# A helical minibinder against the MGS-like domain of carbamoyl phosphate synthase

A tryptophan on a helix rich in alanines is the landmark of this site, which lies on the MGS-like domain of the carbamoyl phosphate synthase large chain from Deinococcus geothermalis.

Target sequence: SNLPLSGTALLLGDGLDGVAATLESAGLRVIHEQEGDRLPDLLIDVTGSPLLRTALERGVPIVSTREGAEWTAKAIAAAQGKTLGVRSLQAWQQREAAA

Starting minibinder, 92 residues: SAVQRLLAEARAYMRKVRREIGSANVAELKAAMAKLRSLFKRMLDQILNPGNSEADKEALLRVFLQAANLRNQTDMVRQEKEEELRRRGLIN

Backbone model:
């Protein structure tokens, strides 16, 4: 399924550094500017930009408040079982060792 | 199970909101947003509960994100209705 657990998260606005760190620890690639015309797999936009409507219409998960962003990041991290950067590093090292 | 009952409750409420969003007034839209926020918190609490299986947490996360989109859609409709009322001089 296309849960936003392994894709790109676009974060627009101030006050989202903690959210970004949590999403990166969960394995998402965090960006702060749209890459061309491509929509992210998760949009967090606390600025009220027109991109919110476009993303909503295309079925992209959207979050528009800082509280919602914090809740969403926690939910994604918990659903993936990732809690610490050490765990993420260990998972990366295991992938490097796989045949 | 408590997770399956919560999922059923959330899905049913979301279907109700989707059916009614086009005819709802501003007060009803605000009430829907408040109820969706309450469901977010309850779903998050279950996602954060380490006793729940990975499958349950995944199902909860899917519905959580769908509810978030619906809340944003509801808020956009509320804003449009308030703007229309202001244009007509019916509210400040």
């Amino acid at each position: 399924s296309n849960l936003p657990l392994s894709g790109t998260a676009l974060l627009l606005g101030d006050g989202l550094d903690g959210v970004a760190a949590t999403l990166e620890s969960a394995g998402l690639r965090v960006i702060h500017e749209q890459e061309g015309d491509r929509l992210p797999d998760l949009l967090i936009d606390v600025t009220g930009s027109p991109l919110l409507r476009t993303a909503l219409e295309r079925g992209v998960p959207i979050v528009s408040t800082r509280e919602g962003a914090e809740w969403t990041a926690k939910a994604i991290a918990a659903a993936q079982g990732k809690t610490l950067g050490v765990r993420s590093l260990q998972a990366w090292q295991q992938r490097e060792a796989a045949a | 199970s408590a997770v399956q009952r919560l999922l059923a409750e959330a899905r049913a409420y979301m279907r109700k909101v989707r059916r009614e969003i086009g005819s709802a007034n501003v007060a009803e839209l605000k009430a829907a947003m408040a109820k969706l926020r309450s469901l977010f918190k309850r779903m998050l609490d279950q996602i954060l509960n380490p006793g729940n299986s990975e499958a349950d947490k995944e199902a909860l996360l899917r519905v959580f994100l769908q509810a978030a989109n619906l809340r944003n859609q509801t808020d956009m409709v509320r804003q449009e209705k308030e703007e229309e009322l202001r244009r007509r001089g019916l509210i400040n």

All structures and effects described here come from computational prediction, and none has been confirmed by experiment.

The binder's second helix gathers Arg37, Phe40, Lys41 and Leu44 around target Trp71, with Arg37 also forming a salt bridge to target Glu67. Its third helix runs from target Ala75, Ile76 and Ala79, across the loop from Val60 to Ser64, to the helix bearing Leu52, Arg53 and Leu56. Each design is built from and compared with the working design, the best so far, which at first is the starting sequence.

## Glu58→Ser/Glu80→Gln

Glu58→Ser/Glu80→Gln is predicted to weaken binding greatly. At opposite ends of the third helix, Glu58 rests against target Leu3 and Glu80 pairs with target Arg53. With both replaced, the binder cannot be placed reliably. Losing the salt bridge is a plausible cause, but the two effects cannot be separated.

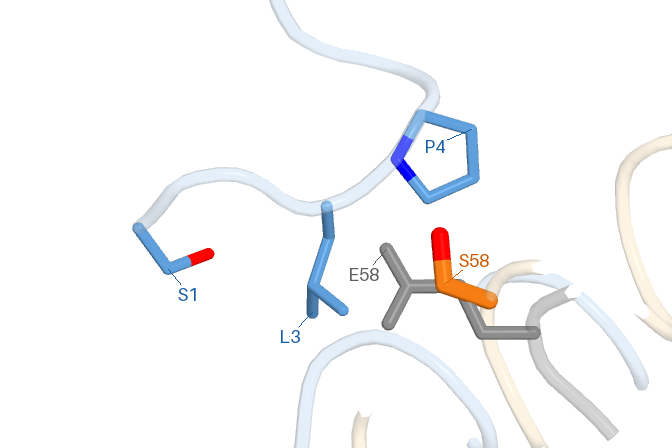
Glu58→Ser beside target Ser1, Leu3 and Pro4, with the old side chain gray, the new one orange and target residues blue. These views use one predicted model apiece and draw its polar contacts as dashes; the description keeps to bonds found in a majority of the models.

## Glu58→Gln

With Glu58→Gln alone, predicted affinity is lower. The neutral amide gives up the contact with target Leu3 and hydrogen-bonds to the backbone of target Ala79, apparently a poor exchange in this setting.

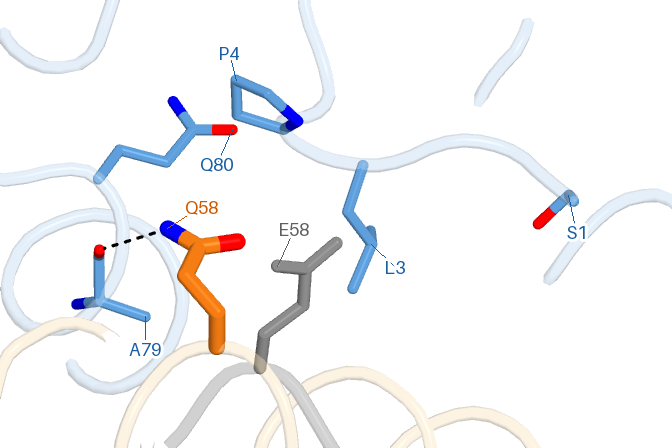
Glu58→Gln with target Ser1, Leu3, Pro4, Ala79 and Gln80.

## Asn69→Thr

Asn69→Thr is predicted to strengthen binding. Midway along the third helix, the asparagine touches target Leu56 and Pro61 and hydrogen-bonds to the backbone of Val60 and Ile62. Threonine concentrates on target Ile62, bonding to its backbone and packing against it. A hydroxyl beside a methyl group probably suits a loop that offers both polar backbone and a hydrophobic side chain. Thr69 enters the working design.

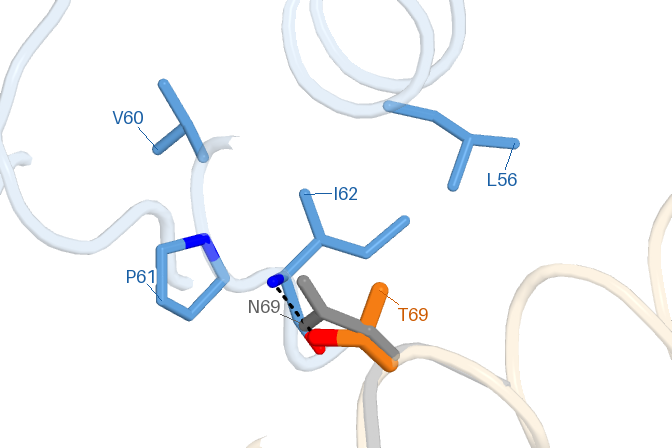
Asn69→Thr against target Leu56, Val60, Pro61 and Ile62, with the old binder overlaid on the new pose.

## Ile47→Met

The modelled interaction gets weaker with Ile47→Met. From the second helix, isoleucine covers target Ala75, Ala78 and Ala79, whereas methionine keeps only Ala75. New contacts elsewhere, with target Thr83, Trp92 and Glu96, do not compensate. The branched side chain seems to fit this alanine patch better.

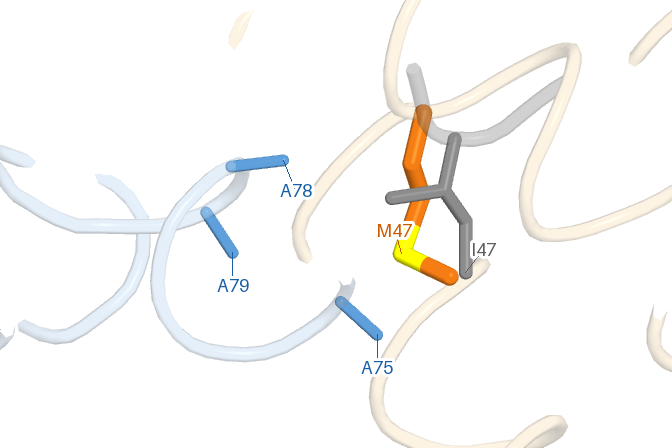
Ile47→Met over target Ala75, Ala78 and Ala79.

## Leu61→Asn

The Leu61→Asn design is expected to be a much weaker binder. Leu61, on the third helix, sits among target Leu3, Ala75, Ile76 and Ala79, and with asparagine no dependable binding mode emerges. These hydrophobic side chains probably cannot repay an amide for the water it must shed.

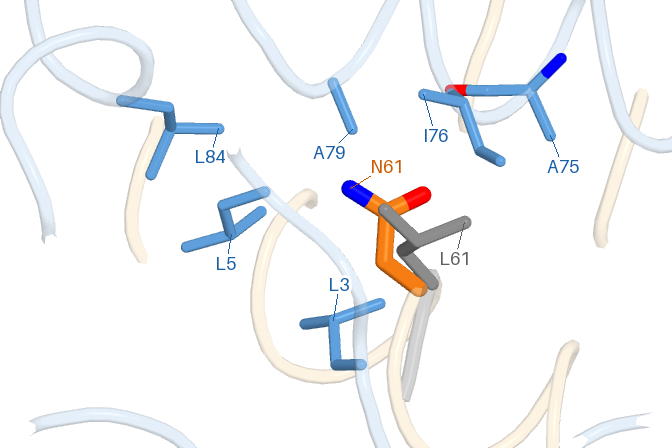
Leu61→Asn overlaid on the earlier pose, near target Leu3, Ala75, Ile76 and Ala79.

## Lys41→Ala

Predicted affinity is far lower after Lys41→Ala. Both residues touch target Trp71, so the contacts alone do not explain the drop. Lysine's long aliphatic stem may cover the indole ring more fully than a methyl group can.

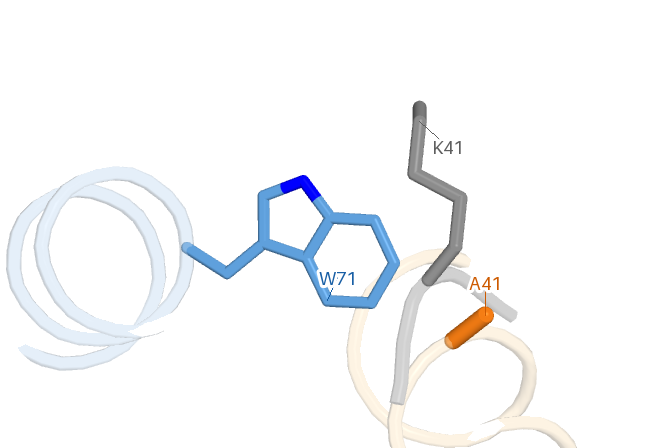
Lys41→Ala beside target Trp71.

## Leu61→Ala

Leu61→Ala is predicted to weaken binding sharply. Alanine loses target Ile76 and only grazes Leu3, Ala75 and Ala79. Binder Arg62 and Leu65 pick up target Leu3 and Pro4, respectively, while binder Leu44 loses target Lys74. Position 61 appears to need bulk as well as hydrophobicity.

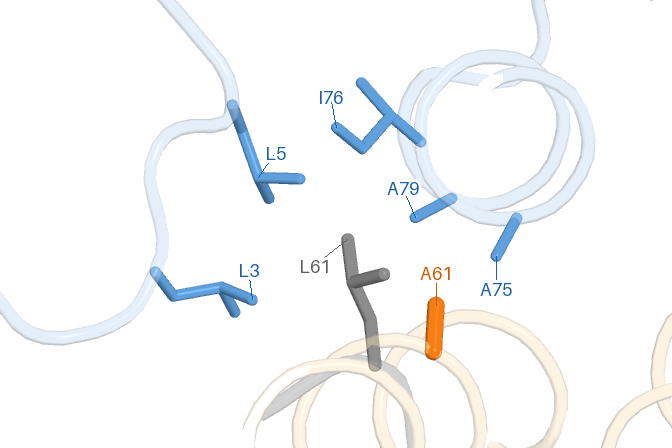
Leu61→Ala among target Leu3, Leu5, Ala75, Ile76 and Ala79.

## Glu58→Gln/Gln73→His

With Glu58→Gln/Gln73→His, the design is predicted to bind more tightly. Glu58 lies against target Leu3 and Leu84, whereas Gln58 merely brushes Ala79. Further along the third helix, His73 keeps glutamine's contact with target Leu56, perhaps offering it a flatter surface. It is tempting to credit histidine, since Gln58 alone fared worse, but that comparison lacked Thr69 and His73 is not tested alone. Both substitutions are carried forward.

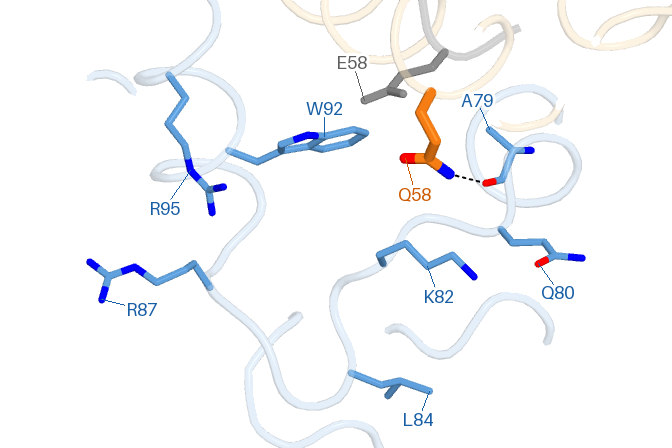
Glu58→Gln with nearby target residues, including Ala79, Gln80, Lys82 and Leu84.

## Arg62→Ile

Arg62→Ile leaves predicted affinity essentially unchanged. The arginine, on the third helix, has no stable partner here. Isoleucine reaches target Trp92 and Glu96, and binder Asn72 gains packing against target Ser64. These additions bring no net benefit, so Arg62 stays.

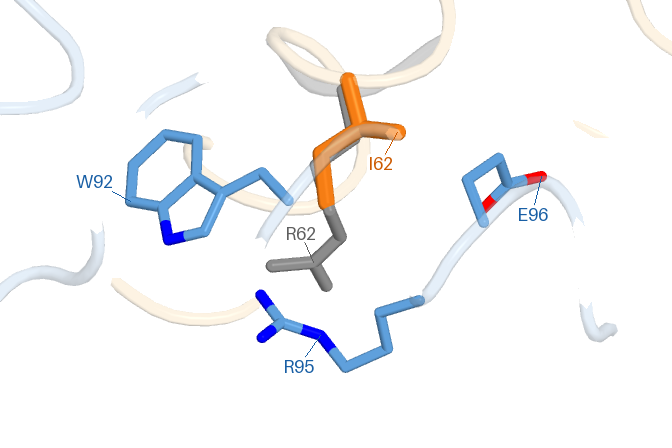
Arg62→Ile near target Trp92, Arg95 and Glu96.

## Gln58→Ile/Arg62→Trp

The modelled interaction gets much weaker with Gln58→Ile/Arg62→Trp. Ile58 skims target Ala79 just as glutamine does, and Trp62 adds a contact with target Pro4. Neither observation explains the loss, and neither substitution can be singled out.

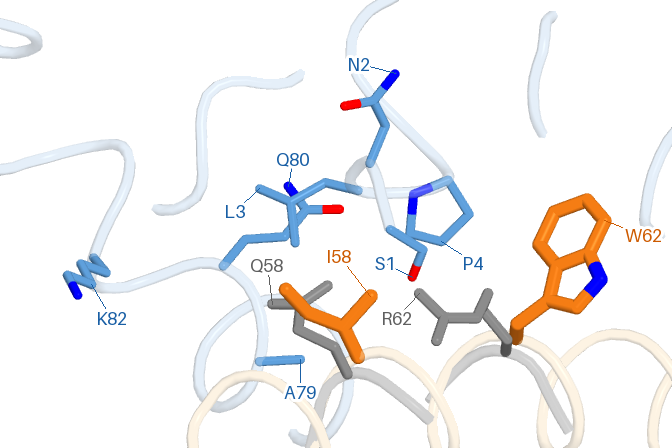
Gln58→Ile/Arg62→Trp with target Ser1 to Pro4, Ala79, Gln80 and Lys82.

## Leu65→Pro

Leu65→Pro is expected to give a far weaker binder. Leucine makes only glancing contact with target Thr72, yet the proline design has no reliable pose. Proline lacks a backbone amide hydrogen and probably distorts the third helix in the middle of its binding face.

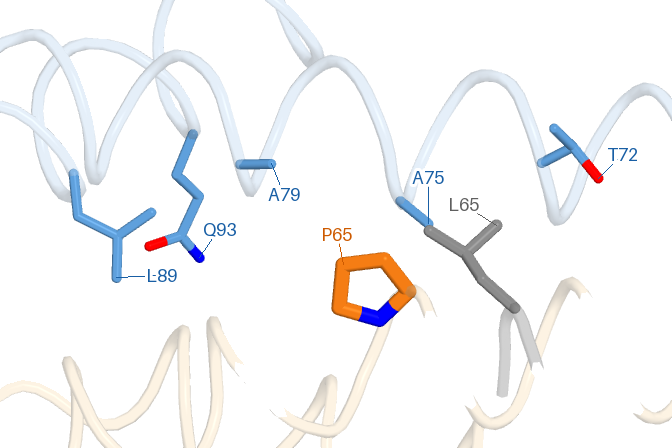
Leu65→Pro with target Thr72, Ala75, Ala79, Leu89 and Gln93.

## Arg11→Tyr/Arg62→Leu

Predicted binding holds about level with Arg11→Tyr/Arg62→Leu. Position 11, on the first helix, makes no lasting target contact with either side chain, and Leu62 only just reaches target Ser1 and Leu3. Both seem peripheral, and neither substitution is kept.

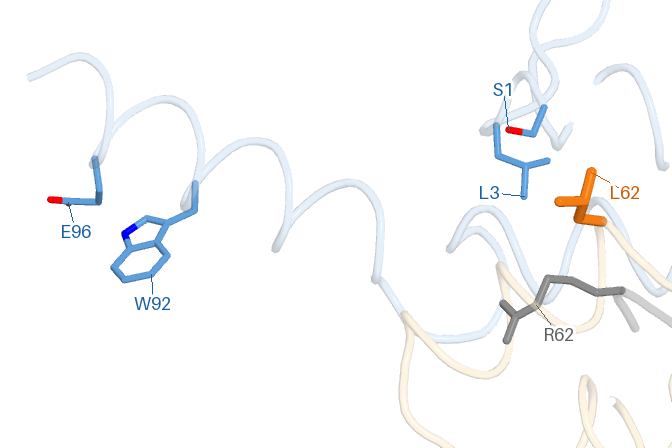
Arg62→Leu near target Ser1, Leu3, Trp92 and Glu96.

## Leu65→Arg

The Leu65→Arg design is predicted to bind far more weakly. Leucine's light touch on target Thr72 gives way to a complex with no well-defined arrangement. A long, charged side chain may be hard to accommodate so close to the target's hydrophobic surface.

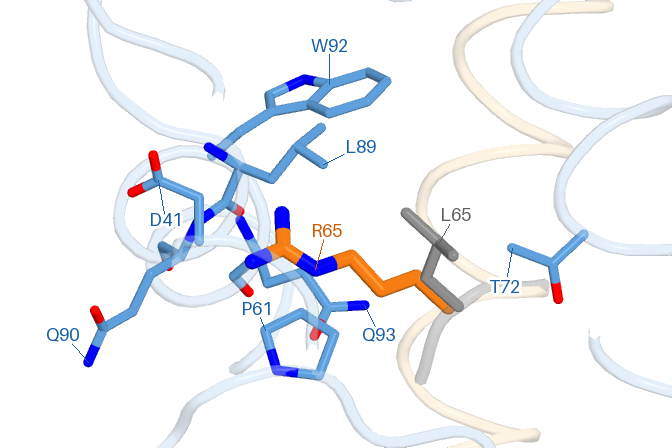
Leu65→Arg overlaid on the earlier pose, near target residues including Asp41, Pro61 and Thr72.

## Arg62→Ile/Met76→Trp

Arg62→Ile/Met76→Trp lowers predicted affinity steeply. Ile62 again meets target Trp92 and Glu96, and because it is neutral alone, suspicion falls on Trp76. Methionine, late in the third helix, lies against target Leu52 and Arg53, while tryptophan keeps only Arg53. Binder Leu44 also loses target Lys74. The rigid indole probably cannot settle where the flexible chain does.

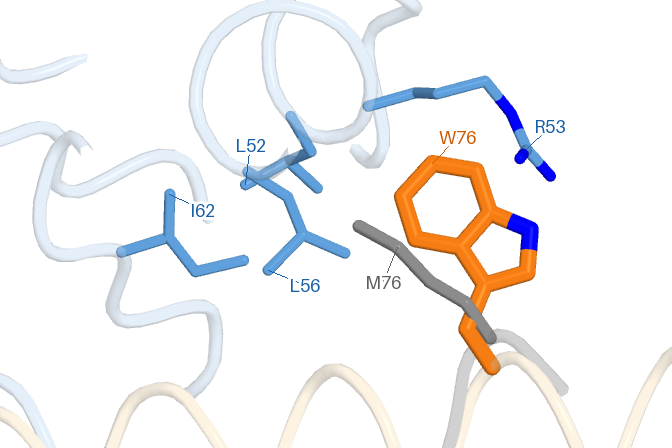
Met76→Trp against target Leu52, Arg53, Leu56 and Ile62.

## Leu65→Phe

Leu65→Phe is predicted to weaken binding severely. Where leucine hardly reaches target Thr72, the ring presses on Leu3, Pro4, Thr72 and Ile76. The binder shifts, so that its Leu61 gains target Leu5 while its Ile47 and Lys57 lose target Ala78 and Ala79, respectively. The ring seems to win its contacts by displacing the rest of the interface.

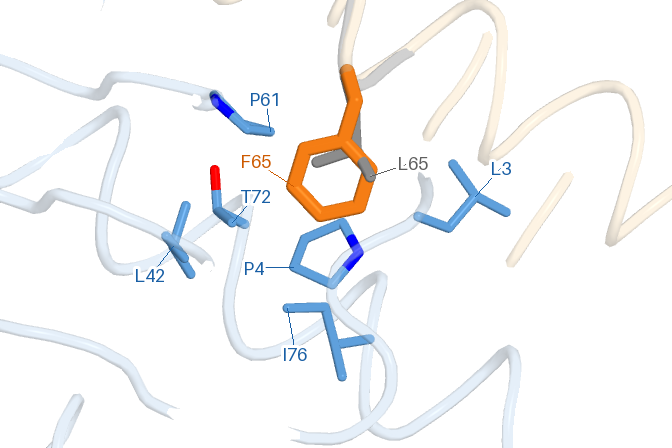
Leu65→Phe near target Leu3, Pro4, Thr72 and Ile76, with the old binder overlaid on the new pose.

## Phe40→Tyr/Leu48→Tyr

A weaker binder is expected from Phe40→Tyr/Leu48→Tyr, both on the second helix. Tyr40 retains target Trp71 but loses Gly68. Leu48 only grazes target Lys74 and Ala78, whereas Tyr48 packs against both, reaches Leu84 and hydrogen-bonds to the Lys74 backbone. A poor fit for the hydroxyl at position 40 could outweigh those gains, though either tyrosine may be responsible.

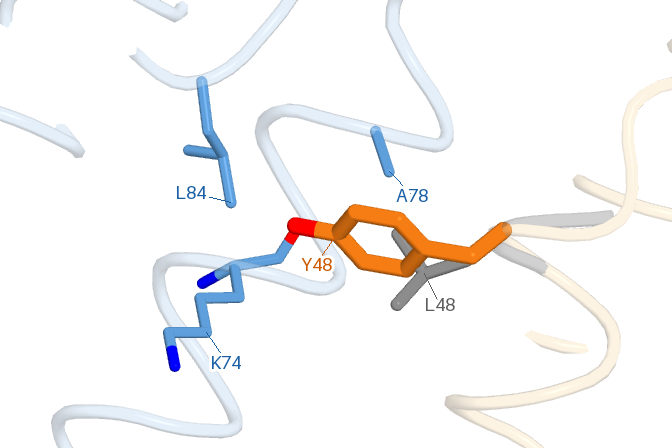
Leu48→Tyr beside target Lys74, Ala78 and Leu84, with the old binder overlaid on the new pose.

## Asn72→Thr

The modelled interaction gets stronger with Asn72→Thr. On the third helix, asparagine leans on target Ile62 and hydrogen-bonds to Ser64. Threonine keeps the packing but bonds to the Ile62 backbone instead, and binder Arg62 gains target Leu3. Binder Thr69 and Thr72 now hold the same loop residue, which may seat the helix more firmly. This becomes the working design.

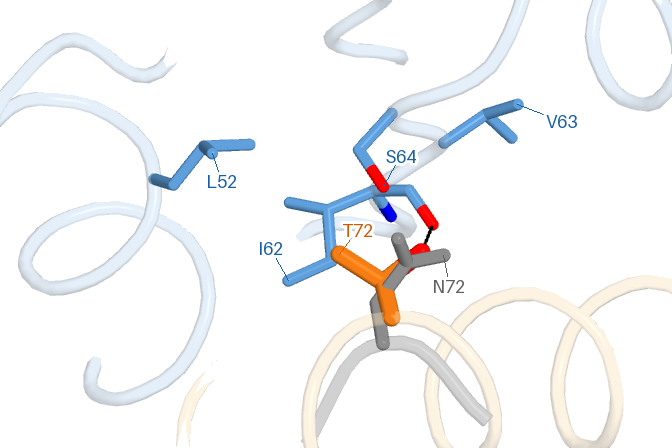
Asn72→Thr with target Leu52, Ile62, Val63 and Ser64.

## Lys41→Gln/Arg62→Ala

Lys41→Gln/Arg62→Ala makes little difference to predicted affinity. Gln41 still lies on target Trp71. Ala62 and binder Leu61 lose target Leu3, and binder Phe40 loses target Gly68. Set beside Lys41→Ala, this suggests that length matters more than charge at position 41, although glutamine is not tested alone. The working design stands.

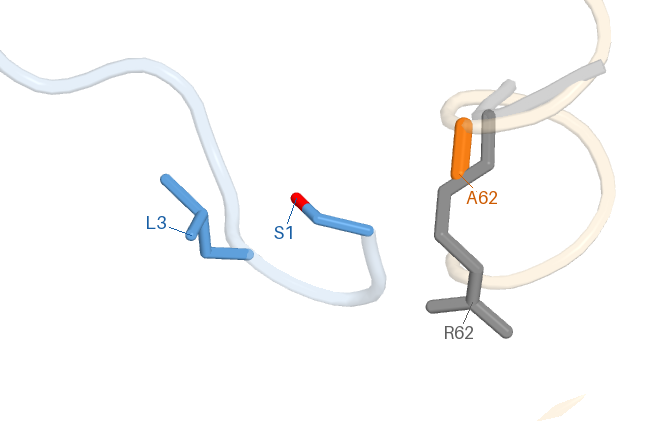
Arg62→Ala near target Ser1 and Leu3.

## Leu44→Val/Leu61→Phe

The Leu44→Val/Leu61→Phe design is predicted to bind about as tightly as the working design. Val44 keeps target Trp71 but loses Lys74 and Ala75. Phe61 keeps target Ala75, Ile76 and Ala79 and trades Leu3 for Pro4. Among other adjustments, binder Thr69 gains a backbone-to-backbone hydrogen bond with target Ile62, and binder Phe64 leaves target Trp71. Gains and losses may cancel, and the pair is not retained.

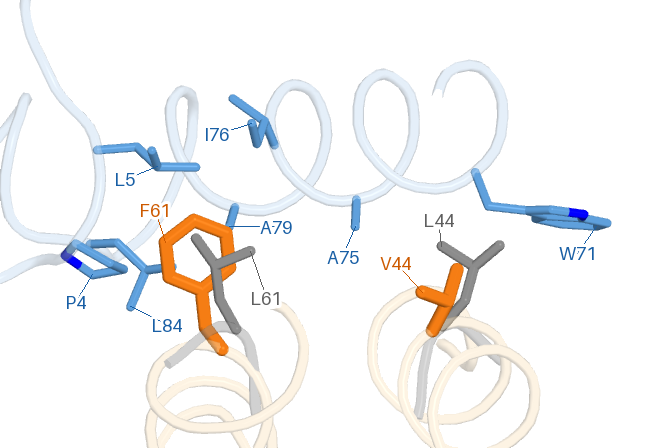
Leu44→Val/Leu61→Phe with target residues including Pro4, Trp71, Ala75, Ile76 and Ala79.

## What the target wants from a binder

The best design carries Glu58→Gln/Asn69→Thr/Asn72→Thr/Gln73→His. Its interface is modelled with confidence, and it is predicted to bind far more tightly than the start.

Final sequence: SAVQRLLAEARAYMRKVRREIGSANVAELKAAMAKLRSLFKRMLDQILNPGNSEADKQALLRVFLQAATLRTHTDMVRQEKEEELRRRGLIN

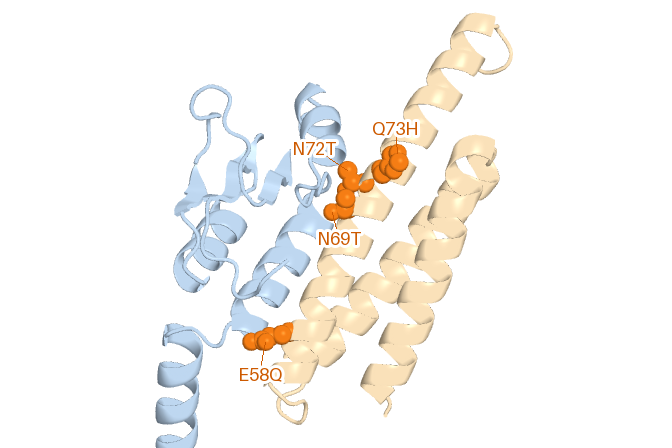
The final complex, with the target pale blue, the binder pale orange and side chains that differ from the start as orange spheres.

Around target Trp71, the predictions favor broad coverage from binder Phe40, Leu44 and Phe64, with a long side chain such as lysine or glutamine at position 41. The neighbouring alanine patch suits a branched isoleucine at binder position 47 and a substantial hydrophobic residue at 61, either leucine or, at least alongside Val44, phenylalanine.

At the target loop, they favor threonines at binder positions 69 and 72, each packing against Ile62 and bonding to its backbone. Beyond these, binder His73 and Met76 cover target Leu56, Leu52 and Arg53, and salt bridges from binder Arg37 and Glu80 to target Glu67 and Arg53 flank the interface. Binder position 62 tolerates several side chains, while Gln58 is favored only as part of a combination.

The predictions argue against alanine at binder position 41, methionine at 47, small or polar residues at 61, tryptophan at 76 and paired tyrosines at 40 and 48. They also favor keeping Leu65 despite its modest contact, since proline, arginine and phenylalanine there each carry a large cost in predicted affinity.